Mutating a minibinder against 8-oxo-dGTP diphosphatase

The target is 8-oxo-dGTP diphosphatase from Alphaproteobacteria.

Target sequence: MIPTPAVGVVCLKGDEVLLIRRGAPPRVGEWSLPGGRLEPGERLAAAALRELREETGVEADLIGLIDVVDGLFPEAGRHYVLIDYAARWTSGVVVAGDDAADAGFFLLETALTMVDWEETRRIIRMARRMADADVMLTEPDSVA

Starting binder sequence: NEKKVLFTEHKEYKTENGQIITVDKEIYEQGDFTFTVKKLVIEYPDGTKQIVTMEKAEPKEKN

This is the structural model for those sequences.
């Protein structure tokens, strides 16, 4: 299968993580990160912020790239290349978009129990670490 | 202190939309810190490229 490029975003608000409940295939009804396919010619940062707005109504600042993950879904006949970003919420009240069945901010520990895929949990934990390091390392304390 | 490379990883994808996505990851130690560097390069079908880089430093931890 030729992979479909998609972005995912771990959007953090304090100790909470933004999740959506999928309203469309694949994995209808599962809780996951906000995100979706890149549009033709679309840049990654624009796609990430667009998907946040469309699915959840929130605005955020991107912290950075977490990782790129193979999403293999043989039951749906899909292979995604998932490009995941960490982000900090800046504004907006969560409202599930047309293609999401539900959306909300959940405490990190709760969010980790809600997602079914270990790679998503790993990505969420990495985003938390990046956000903690960014806050703790806003004044450089490392060897340049 | 001299850089000590602990881990490197290179991934490359050719997507159904025609992007070529390259991901390079390096974890290294220098001094009392562990550094993680990630670089994503996406090359679009028209030949333009987008580069995203993230670096972070953490105090060394025993593994």
């Amino acid at each position: 299968m030729i992979p479909t490029p998609a972005v995912g975003v771990v959007c953090l608000k304090g100790d909470e993580v933004l999740l959506i409940r999928r309203g469309a295939p694949p994995r209808v009804g599962e809780w996951s990160l906000p995100g979706g396919r890149l549009e033709p010619g679309e840049r990654l940062a624009a796609a990430a912020l667009r998907e946040l707005r469309e699915e959840t109504g929130v605005e955020a600042d991107l912290i950075g790239l977490i990782d790129v993950v193979d999403g293999l879904f043989p039951e749906a006949g899909r292979h995604y290349v998932l490009i995941d970003y960490a982000a900090r919420w800046t504004s907006g009240v969560v409202v599930a978009g047309d293609d999401a069945a539900d959306a909300g901010f959940f405490l990190l520990e709760t969010a980790l129990t809600m997602v079914d895929w270990e790679e998503t949990r790993r990505i969420i934990r990495m985003a938390r670490r990046m956000a903690d390091a960014d806050v703790m390392l806003t004044e450089p304390d490392s060897v340049a | 202190n001299e850089k000590k490379v602990l881990f490197t990883e290179h991934k490359e994808y050719k997507t159904e939309n025609g992007q070529i996505i390259t991901v390079d990851k390096e974890i290294y130690e220098q001094g009392d810190f562990t550094f993680t560097v990630k670089k994503l390069v996406i090359e679009y079908p028209d030949g333009t490229k987008q580069i995203v880089t993230m670096e972070k430093a953490e105090p060394k931890e025993k593994n």

All structures and binding effects described here are computed predictions, and none is measured.

The first variant is Lys56Met, on strand 4 of the binder, where the lysine only grazes the target's Arg129. Predicted affinity is much higher, and this becomes the running best. The methionine packs against the target's Met130, Ala133 and Val135, a nonpolar patch that probably suits it better than a charged side chain. The binder also shifts, so the benefit may not be entirely local.

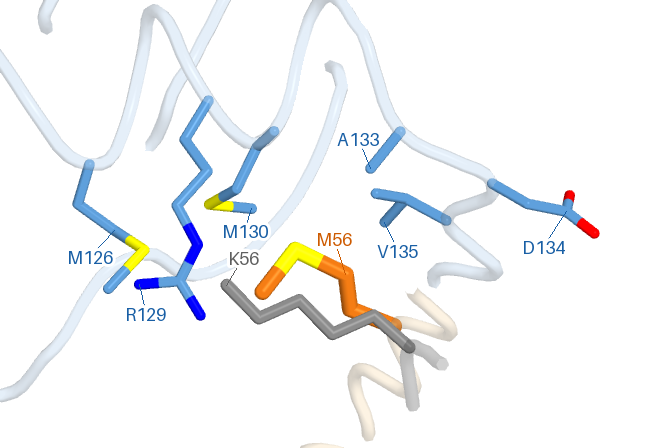
Lys56Met, with the old side chain in gray, the new one in orange, and target residues including Met130, Ala133 and Val135 in blue. In every panel, a dashed line is a polar contact in that particular model; the discussion ignores those that don't recur across predictions.

Next comes Leu40Arg + Ile51Leu + Glu55Phe + Ala57Ile. Leu40, on strand 3, rests against the target's Ile83. On strand 4, Ile51 brushes target residues 138 to 140, while Glu55 and Ala57 form backbone hydrogen bonds with the target's Met136 and Asp134. Predicted affinity is far lower, and the set is dropped. The variant cannot be placed reliably on the target, so its contacts are unknown. Burying a charge at position 40 is a plausible cause, but no mutation is isolated.

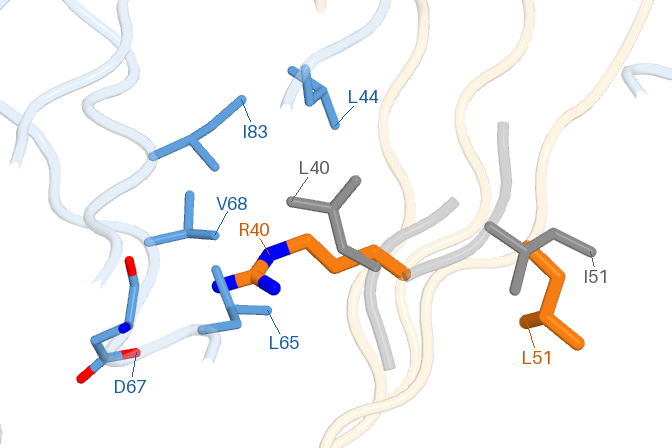
Leu40Arg and Ile51Leu overlaid on the earlier design's pose, with target residues Leu44, Leu65 and Ile83.

Gln50Thr changes a strand 4 glutamine that lies against the target's Arg43 and hydrogen bonds to the backbone of its Glu42 and Leu44. The result is a much lower predicted affinity, so glutamine stays. Threonine makes only glancing contact with the target's Arg43, Glu139 and Asp141, and is probably too short to engage this loop.

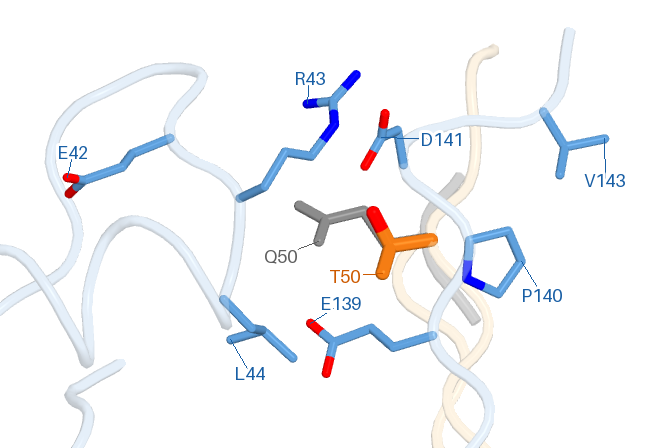
Gln50Thr with target residues Glu42, Arg43, Leu44 and Glu139.

In Val52His, the starting point is a strand 4 valine touching the target's Leu65 and Glu139. Predicted affinity comes out lower, and valine is kept. Histidine packs against the target's Tyr85 and hydrogen bonds to it, but the binder's Gln50 and Ala57 each lose a hydrogen bond. A larger, polar ring may disturb how the strand sits.

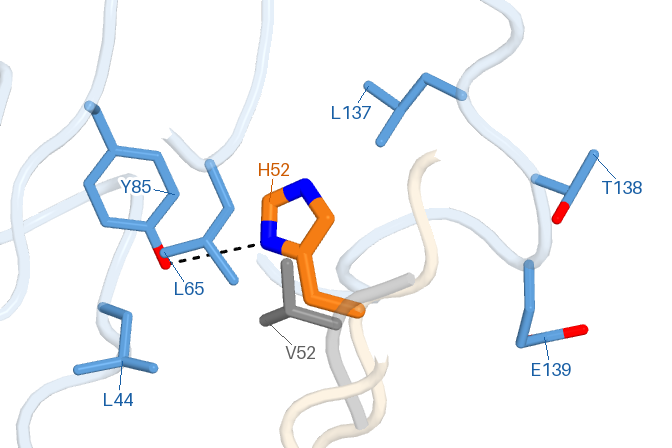
Val52His with target residues Leu65, Tyr85 and Glu139.

Lys38Thr replaces a strand 3 lysine that contacts the target's Ile66 and hydrogen bonds to its backbone. Predicted affinity is higher, so Thr38 joins Met56 in the running best. Threonine settles against the target's Leu65, as the binder's Leu40 now does too. A compact, uncharged residue that favors strands likely fits this hydrophobic surface better.

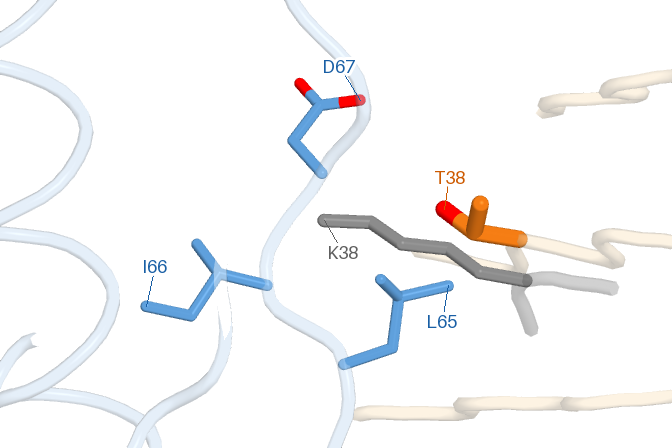
Lys38Thr with target residues Leu65, Ile66 and Asp67.

Ala57Lys alters a strand 4 alanine that, in the running best, only skims the target's Ala133. Predicted affinity is essentially unchanged, and the mutation is not kept. Lys57 pairs with the target's Asp134 through a backbone hydrogen bond, which needs no particular side chain and which alanine made earlier.

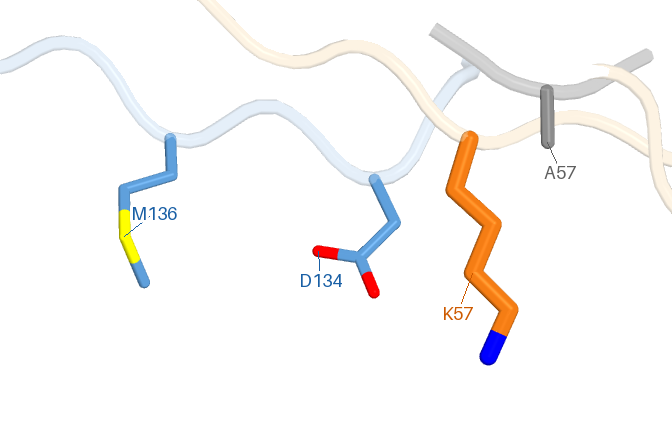
Ala57Lys with target residues Asp134 and Met136.

On strand 1, Lys11Met swaps out a lysine that forms a salt bridge with the target's Asp70 and a hydrogen bond to the backbone of its Val68. Predicted affinity holds level, and lysine stays. Methionine packs against that same valine, perhaps making up for polar contacts that were worth little.

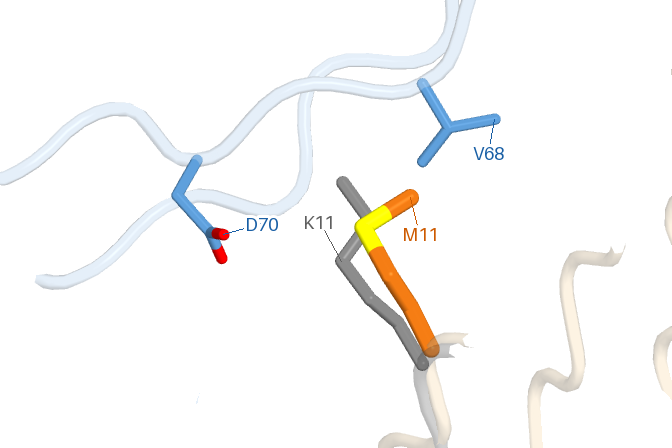
Lys11Met with target residues Val68 and Asp70.

Asn17Ser sits in a binder loop, where asparagine hydrogen bonds to the backbone of the target's Leu38. There is no real change in predicted affinity, so the running best stands. Serine finds no lasting contact, which suggests that the original bond contributes little.

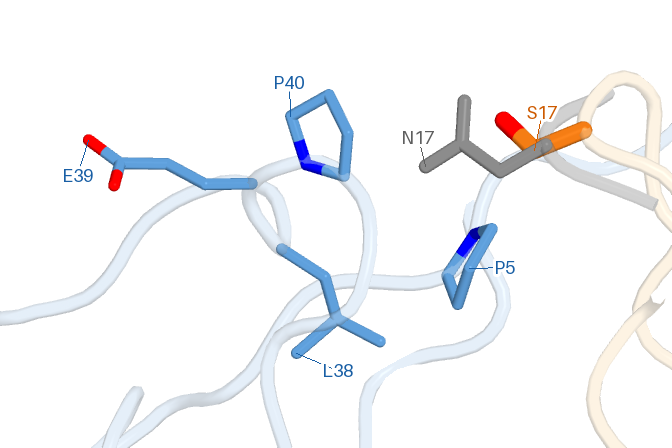
Asn17Ser with target residues Pro5, Leu38 and Glu39.

Lys14Met concerns a strand 1 lysine in faint contact with the target's Ile2 and Pro3. Predicted affinity is about the same, and the mutation is left out. Methionine touches that pair just as lightly, so the added hydrophobic surface probably has nothing to bury itself against.

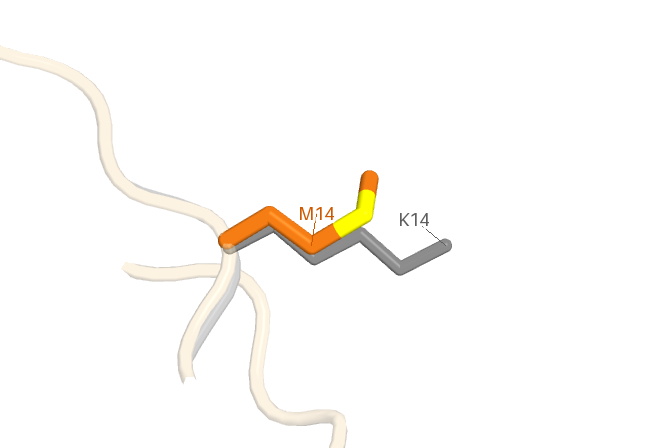
Lys14Met, with no target residue near enough to draw.

With Lys25Arg, the original strand 2 lysine forms a salt bridge to the target's Asp67 while lying near its positively charged Arg122. Predicted affinity hardly moves, and lysine remains. Arginine keeps the bridge, packs against Asp67 and adds a hydrogen bond to the backbone of the target's Ile66. It is still near Arg122, so the balance of charges is presumably similar.

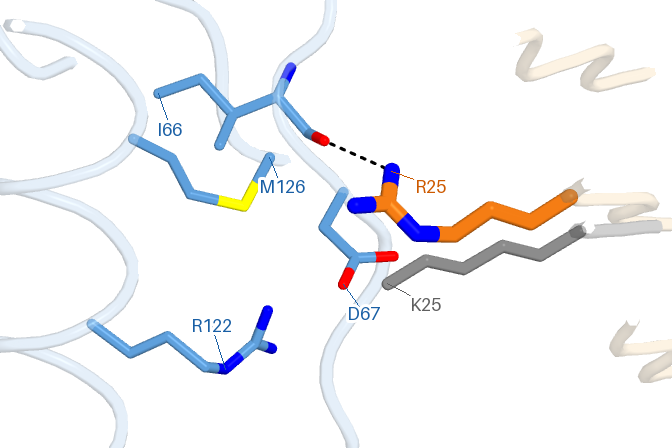
Lys25Arg with target residues Ile66, Asp67 and Arg122.

Tyr13Phe + Gln19Arg + Lys25Thr + Tyr44Phe spans strands 1 to 3. Tyr13 contacts the target's Pro3, Asp70, His79 and Val81 and hydrogen bonds to Asp70. Gln19 grazes the target's Pro5, Leu38 and Glu39, and Lys25 pairs with its Asp67. Tyr44 lies along target residues 41 to 43, bonding to the Glu42 backbone. This variant has a far lower predicted affinity and is discarded.

Phe13 now packs against the target's Val68 and Val81, and Arg19 against its Pro5, while Thr25 and Phe44 have no stable partners. Removing two tyrosine hydroxyls and the position 25 salt bridge together may explain the loss, though their shares cannot be separated.

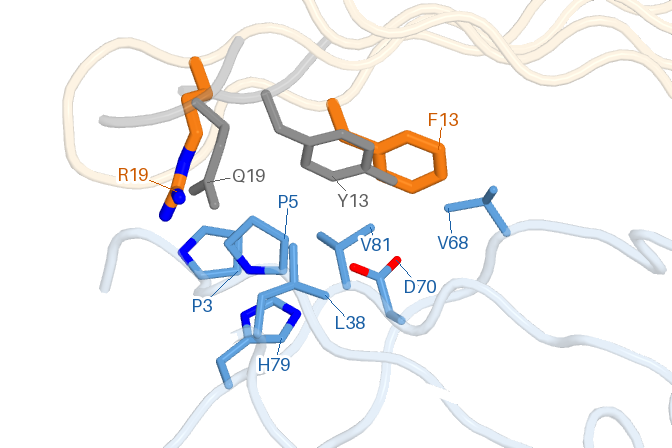
Tyr13Phe and Gln19Arg with target residues Pro5, Val68, Asp70 and Val81.

Another combination is Lys11Arg + Gln19Ile + Phe33Met + Met54Ile. Lys11 engages the target's Val68 and Asp70, Gln19 has only its light contacts, and Phe33, on strand 3, has no consistent partner. Met54, on strand 4, leans on the target's Leu65. Predicted affinity is lower, and none of these is kept.

Arg11 retains the bond to the target's Val68 but not the salt bridge, Ile19 skims its Leu38 and Glu42, Met33 stays out of contact, and Ile54 meets the target's Ile66. The binder shifts, and its Leu40 leaves the target's Leu44 and Ile83. That lost packing may be the cost, but the mutation responsible is unclear.

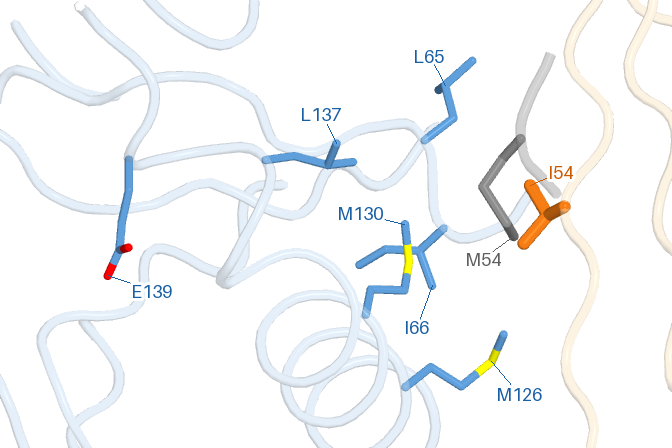
Met54Ile with target residues Leu65, Ile66 and Met130.

Leu40Trp changes the strand 3 leucine that sits among the target's Leu44, Leu65 and Ile83. A lower predicted affinity follows, so leucine stays. Tryptophan lies along target residues 65 to 68 instead, while the binder's Lys11 loses its hydrogen bond and Tyr13 changes partners. The ring is probably too bulky for the leucine's place, despite being hydrophobic.

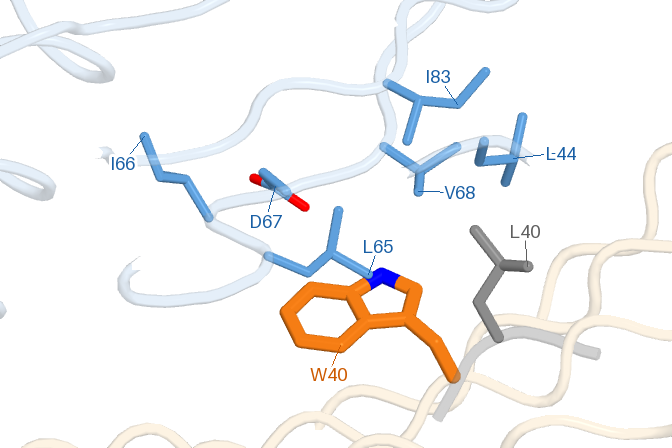
Leu40Trp with target residues Leu44, Leu65, Val68 and Ile83.

Ile42Tyr + Gln50Arg + Thr53Glu + Ala57Lys covers strands 3 and 4. Ile42 touches the target's Leu44, and Gln50 contacts its Arg43 and Leu44, bonding to the latter's backbone. Thr53 has no regular contact, and Ala57 skims the target's Ala133. Predicted affinity is higher, and all four enter the running best.

Tyr42 spreads across the target's Pro5, Leu38, Leu44 and Ile83. Arg50 packs against the target's Arg43 despite their like charges, and Glu53 and Lys57 make backbone hydrogen bonds with its Thr138 and Asp134. Broader hydrophobic coverage and longer strand pairing could both help. No single mutation can take the credit, and Ala57Lys alone was neutral.

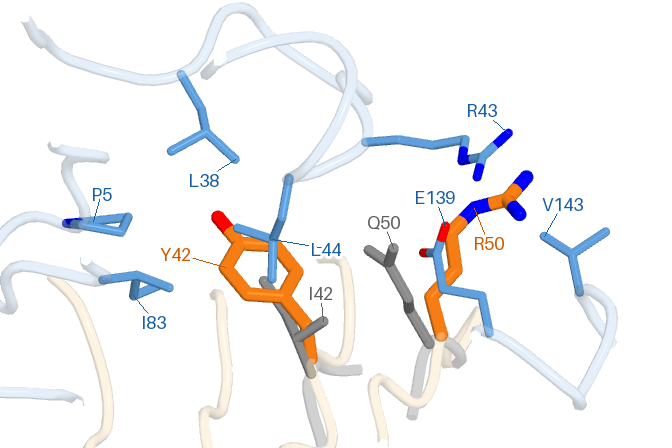
Gln50Arg and Ile42Tyr with target residues Pro5, Leu38, Arg43, Leu44 and Ile83.

Arg50Gln reverts the arginine lying beside the target's Arg43. Predicted affinity stays about level, and arginine is retained. Glutamine contacts the target's Arg43 and Leu44 and hydrogen bonds to its Glu139 and the Leu44 backbone. Since these bonds and the removal of a like charge bring no gain, reach may matter more here than charge.

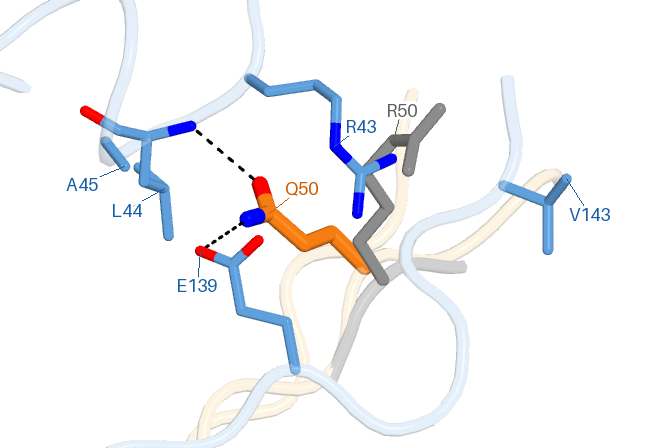
Arg50Gln with target residues Arg43, Leu44 and Glu139.

Lys57Asn replaces a lysine whose contact is a backbone hydrogen bond with the target's Asp134. The variant matches the running best in predicted affinity and is not adopted. Asparagine keeps that bond and adds packing and another hydrogen bond to the aspartate, contacts that may do little more than replace water.

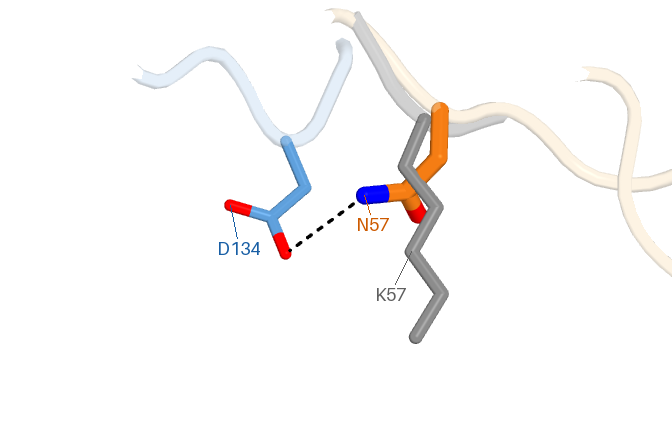
Lys57Asn with target residue Asp134.

Tyr42Met exchanges the strand 3 ring that covers the target's Pro5, Leu38, Leu44 and Ile83. Predicted affinity is little different, and tyrosine stays. Methionine reaches those four only lightly, and the contacts do not clearly explain why this is tolerated. New packing between the binder's Ile21 and the target's Pro5 may compensate.

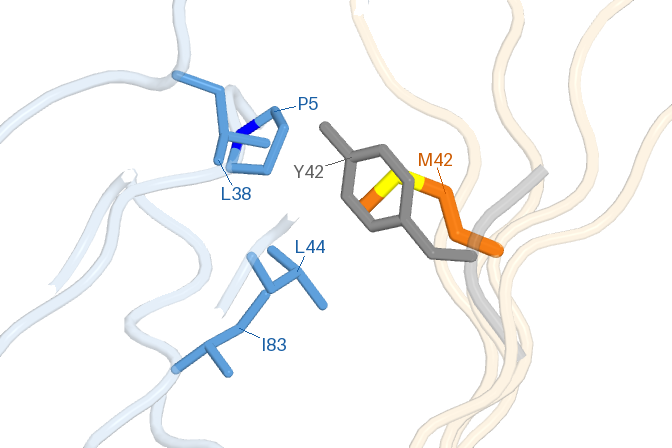
Tyr42Met with target residues Pro5, Leu38, Leu44 and Ile83.

The best design overall carries Lys38Thr + Ile42Tyr + Gln50Arg + Thr53Glu + Lys56Met + Ala57Lys. Its predicted affinity is much higher than the starting binder's, and its interface is modelled with confidence.

Final binder sequence: NEKKVLFTEHKEYKTENGQIITVDKEIYEQGDFTFTVTKLVYEYPDGTKRIVEMEMKEPKEKN

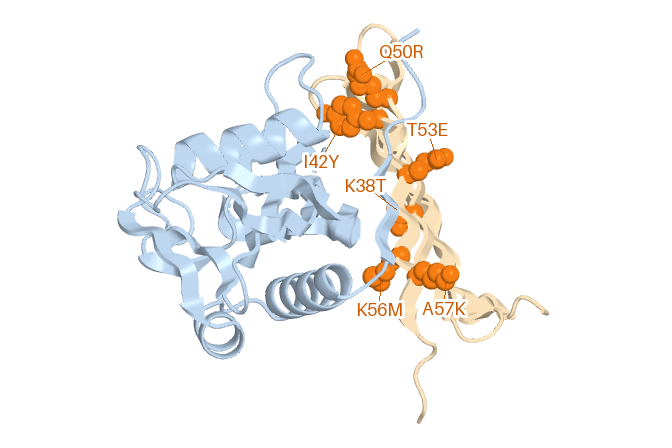
The whole final complex, with the target in pale blue, the binder in pale orange and the side chains that differ from the start as orange spheres.

The predictions favor a binder that covers this target's nonpolar patches with side chains of the right size. The clearest case is methionine at binder position 56, against the target's Met130, Ala133 and Val135. Around the target's Leu65, they prefer threonine to lysine at binder position 38, leucine to tryptophan at 40 and valine to histidine at 52. Position 50 does best with a long side chain, glutamine or arginine, that reaches the target's Arg43, while 42 accepts tyrosine or methionine.

The favored design also pairs the backbone of binder residues 53, 55 and 57 with the target's Thr138, Met136 and Asp134, and keeps the binder's Tyr13, Lys25, Tyr44 and Met54, although support for these features comes from combined mutations. The single mutations tried at 11, 14, 17, 25 and 57 leave predicted affinity about where it was. The predictions argue against a short side chain at 50, a polar ring at 52, bulk and possibly charge at 40, and stripping several polar contacts at once.